Side-chain replacements in a minibinder against a short-chain dehydrogenase/reductase

The starting design was a 64-residue minibinder that sat with two helices and a strand against a short-chain dehydrogenase/reductase from a Porphyromonadaceae bacterium. All structures and outcomes described here were predicted by computation, and none was measured.

Target sequence: MIVSQQNIKNEKNSIHNRNKFRFRKIINISSSIGLSVDIPLSSVYAMSKFALEGLSEGVYYELKSQNIDIHLVEPGGFRSSLGANAFMIQPGKNSVYGEINECLNTYLESKATDIHCPHTDMEDIVKTVYKLATGEIDSFRNLVGGDAKEILDLRSNNSIEEYLQRIGSRFIR

Starting binder sequence: MSVEEENMEAIRRILNGEDPEVDDPAVRKELESLRAMLKAHGAPVEASLVRVKEDGRYFAIIKS

Binder helix 1 laid M8, I11 and L15 against the target helix running through V126 and Y130. Strand 2 paired with the target strand K25 to I29 through the backbones of binder A60 and I62, while E30 and L34 in helix 2 met the target loop at F21, R22 and F23. This was the first working design.

Step 1. Set against the working design, the R12E+L15Y+A60K variant was predicted to bind far more weakly. In helix 1, E12 lost the salt bridge to target E123, and Y15 lost packing on target V126. In strand 2, K60 no longer hydrogen-bonded to the backbone of target K25 and I27, and the binder shifted. Any of these losses could have contributed.

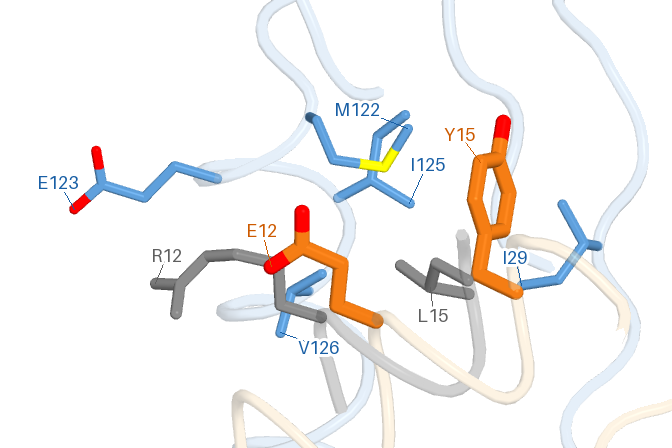
Binder L15Y and R12E with target I29, M122, E123 and V126, with old side chains gray, new ones orange and target residues blue. The close-ups each come from a single predicted structure, whose polar contacts are dashed; the text counts only contacts that most of the models share.

Step 2. With Y58F+F59W, predicted binding suffered. In strand 2, F59 had reached both the target strand (K25, I27) and the target helix (V129, A133). W59 kept only target A133 as the binder moved, suggesting that the larger ring fitted poorly. Position 58 merely grazed the target loop with either side chain.

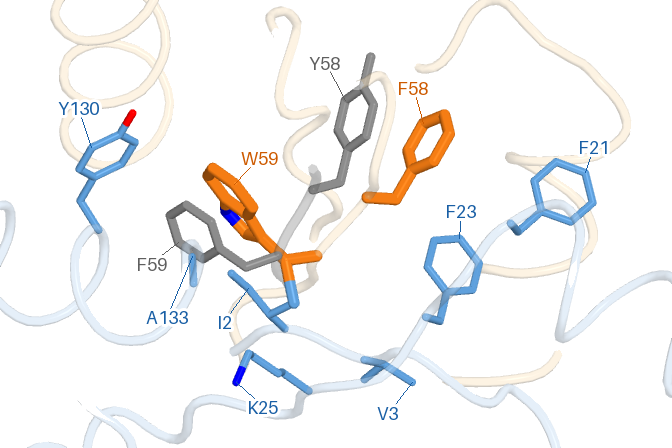
Binder F59W and Y58F with target F23, K25, Y130 and A133.

Step 3. With N7G+L34G+R57G, the binder's modelled hold loosened. Glycine removed most of the packing of N7 on target Y130 and of L34 on target F23, along with a faint contact from strand residue R57 to target R24. The binder settled differently, and the flexibility of glycine may also have weakened its helices.

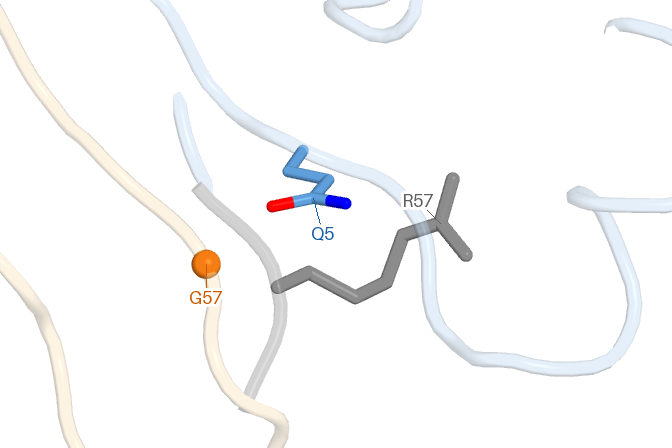
Binder R57G with target Q5, the old binder overlaid on the new pose.

Step 4. The A26E+E54L+F59W variant was computed to bind more weakly. E26 in helix 2 gained a salt bridge to target R22, but loop residue L54 could not keep the hydrogen bond to target Y130. As the binder shifted, W59 left the phenylalanine's site for target S4, again suggesting a poor fit for tryptophan.

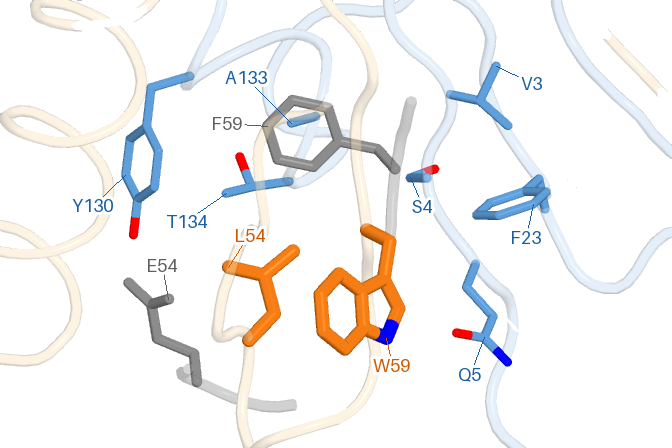
Binder F59W and E54L with target S4, Y130, A133 and T134.

Step 5. As for E4L+M37R+R57Q, expected binding declined. L4 in helix 1 rested on target Y130 as the glutamate had, while R37 in helix 2 and Q57 in strand 2 only brushed the target. The contacts did not explain the decline.

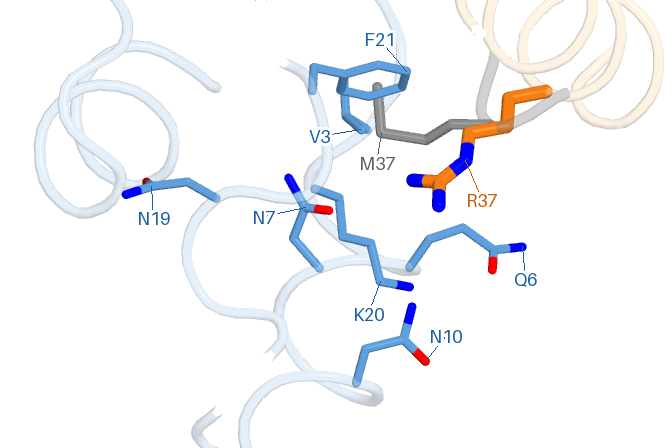
Binder M37R with target V3, Q6, N7 and F21.

Step 6. With N7H+M8L+I11W, the predicted hold loosened greatly. The original helix 1 residues had together covered target V126, K127, V129 and Y130. The variant could not be placed reliably, so its contacts were unknown, and crowding by the bulky W11 remained only a possibility.

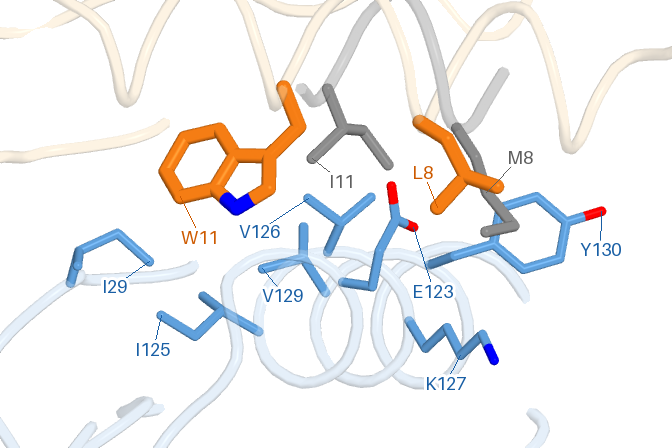
Binder I11W and M8L with target V126, K127, V129 and Y130.

Step 7. The R12Y+L15F+A26V variant was predicted to bind less tightly. Although the binder moved, F15 kept the leucine's nonpolar partners, and V26 remained peripheral. Y12 lay on target M122 and V126 but gave up the salt bridge to target E123, a plausible cause of the decline.

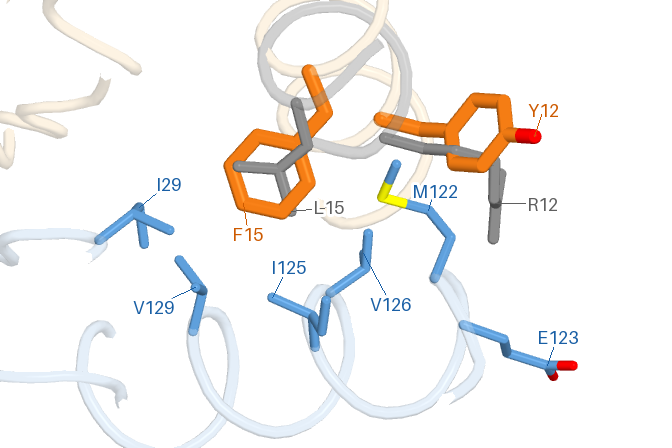
Binder L15F and R12Y with target I29, M122, E123 and V126.

Step 8. With N7D+I62L, predicted binding improved, and this variant became the working design. D7 still lay against target Y130, and L62 preserved both the strand pairing and the packing on target I26 and N28. The gains appeared elsewhere: binder D24 formed a salt bridge with target R22, and binder loop residues P44 and V45 reached target L52. Neither replacement could be credited alone.

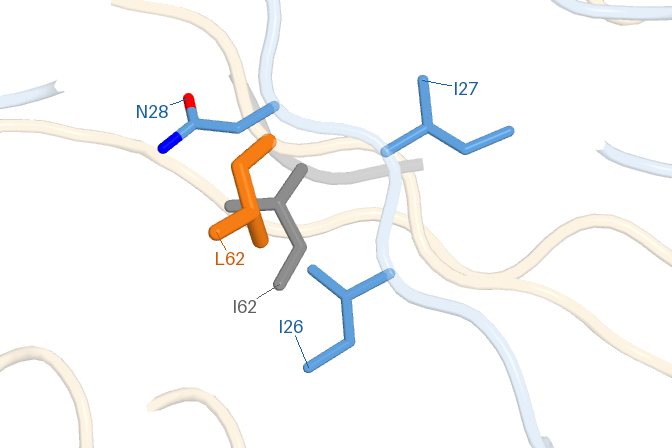
Binder I62L with target I26, I27 and N28.

Step 9. With H41I+E54Y, the modelled hold was essentially unchanged, and neither replacement was kept. I41 in helix 2 found nonpolar contact with target L55, whereas Y54 lost the hydrogen bond to target Y130. Some contacts with target F21 and R22 also disappeared, so gains and losses may have cancelled.

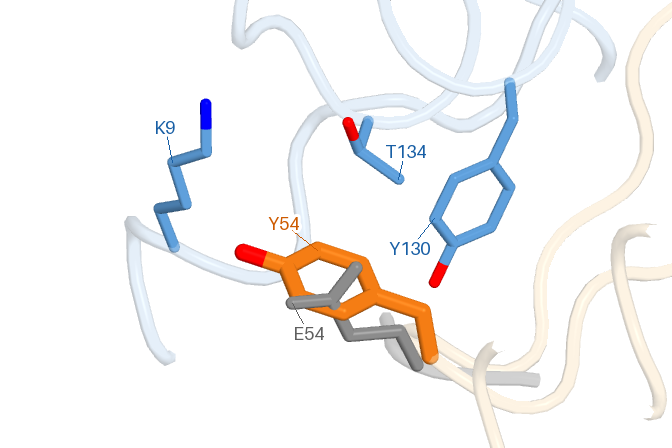
Binder E54Y with target K9, Y130 and T134, the old binder overlaid on the new pose.

Step 10. The M8V+L15M+L62S variant was computed to bind much more weakly. In helix 1, the shorter V8 no longer reached target V126 or K127, and M15 lost target I125. S62 kept the strand pairing and added a hydrogen bond to target N28, but lost packing on target I26. The polar gain apparently could not offset the thinner nonpolar packing.

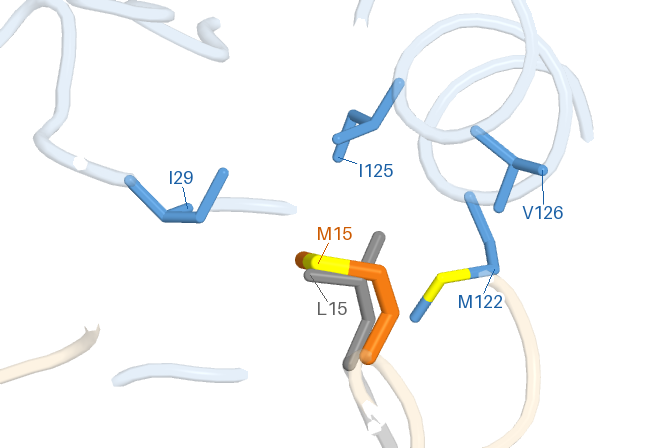
Binder L15M with target I29, M122, I125 and V126.

Step 11. In the case of E30Q+L49E, expected binding suffered badly. Q30 lost the hydrogen bond to the backbone of target R22. In strand 1, L49 had rested on target F23, but E49 made no lasting contact, and binder L34 also left that ring. A charged side chain was probably ill suited to this nonpolar cluster.

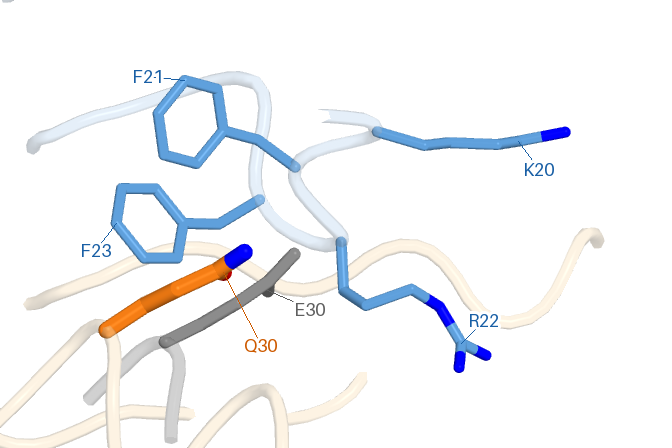
Binder E30Q with target F21, R22 and F23.

Step 12. With E30Q+Y58R, the predicted hold slackened sharply. R58 stayed on target F23 and gained a backbone hydrogen bond with target R24. However, Q30 again lost its hydrogen bond to target R22, binder D24 lost its salt bridge, and the binder moved. The repetition cast suspicion on E30Q, though it was never tested alone.

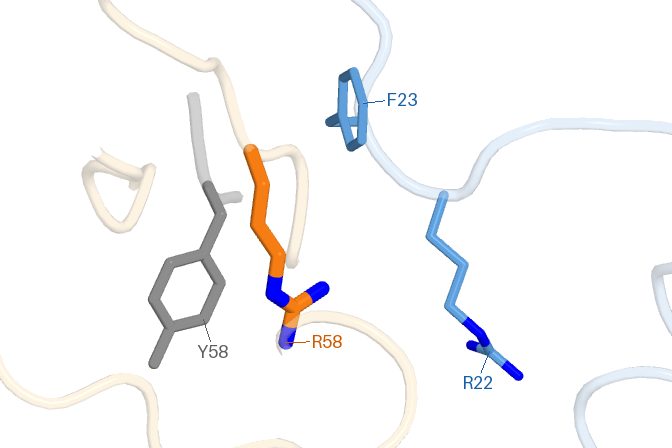
Binder Y58R with target R22 and F23.

Step 13. The M8Q+E30D+S64Q variant was predicted to bind more tightly and became the working design. D30 kept the hydrogen bond to the backbone of target R22 and added a salt bridge to its side chain. At the binder's end, the longer Q64 retained the hydrogen bond to target K49, added one to target S48 and lay against target K49 and L52. These gains seemingly outweighed the loss of Q8's contact with target K127 and of the binder's D24 salt bridge.

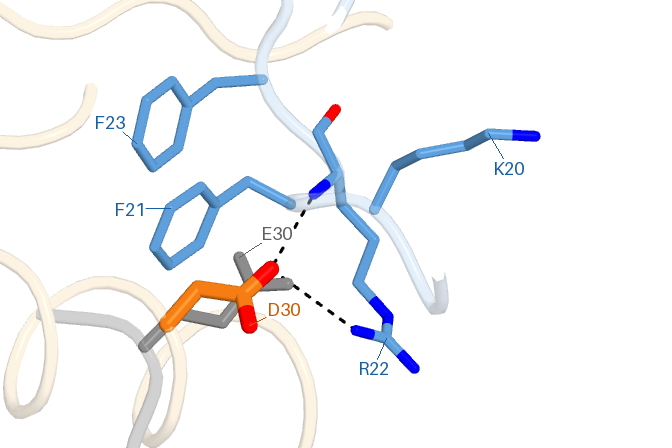
Binder E30D with target F21, R22 and F23.

Step 14. With D30M+L38I, computed binding worsened. M30 still touched the target loop but offered neither the salt bridge nor the hydrogen bond to target R22. Position 38 in helix 2 had no stable target contact before or after, so the missing carboxylate was the likelier cause.

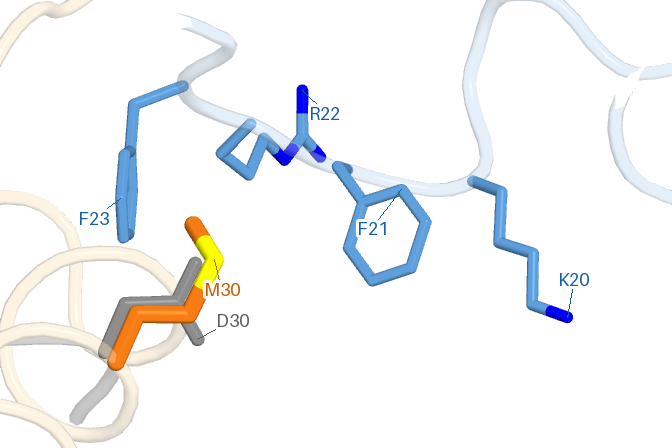
Binder D30M with target F21, R22 and F23.

Step 15. With L15F+D30E+L49G, the modelled hold became far looser. F15 traded target M122 for V129, E30 made neither of the aspartate's polar contacts with target R22, and G49 had no side chain to offer target F23. Glutamate had hydrogen-bonded here in earlier designs, so the accompanying replacements may have disturbed its setting.

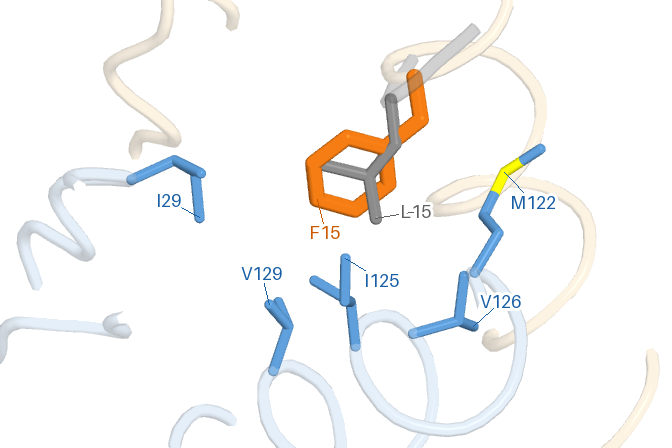
Binder L15F with target I29, M122, V126 and V129.

Step 16. The R12Y+S33P variant was expected to bind far more weakly. Y12 again exchanged the salt bridge with target E123 for packing on target M122. P33 touched target F21 as serine had, but proline lacks a backbone amide hydrogen and may have strained helix 2.

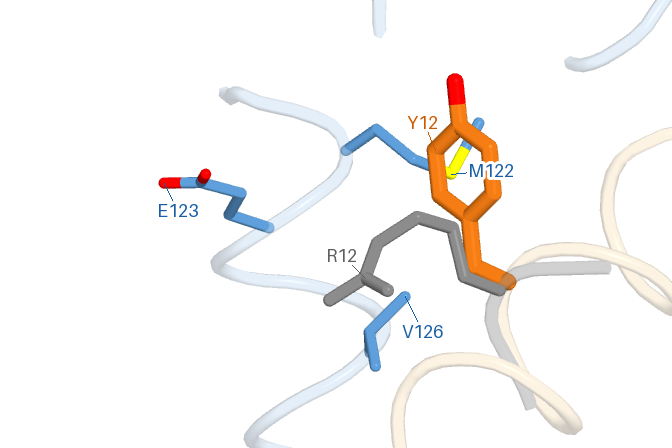
Binder R12Y with target M122, E123 and V126.

The best design overall came from step 13 and carried N7D+M8Q+E30D+I62L+S64Q. It was predicted to bind far better than the start, with a confidently modelled interface.

Final binder sequence: MSVEEEDQEAIRRILNGEDPEVDDPAVRKDLESLRAMLKAHGAPVEASLVRVKEDGRYFAILKQ

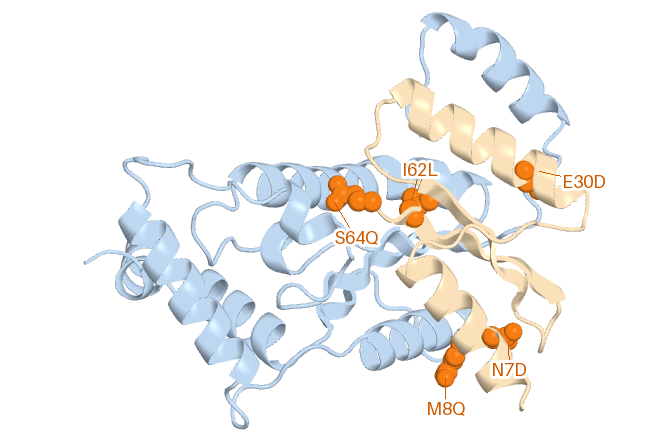
The final complex, with the target pale blue, the binder pale orange and side chains that differ from the start as orange spheres.

Against the target helix, the predictions favored aliphatic side chains at binder positions 11 and 15, with R12 paired to target E123. Along the target strand, they favored backbone pairing through a small A60 and a nonpolar L62, with binder F59 and I61 bridging to the target helix. At the target loop, they favored a short acidic D30 facing target R22, and leucines at binder positions 34 and 49 against target F23. A long polar Q64 extended the interface across target S48, K49 and L52.

The predictions disfavored variants that removed the binder's R12 or its acid at 30, placed aromatic rings at 11 or 15, enlarged F59, put charges at 49 or 60, or introduced glycine or proline into the helices. Because replacements always came in groups, each of these preferences remained an inference.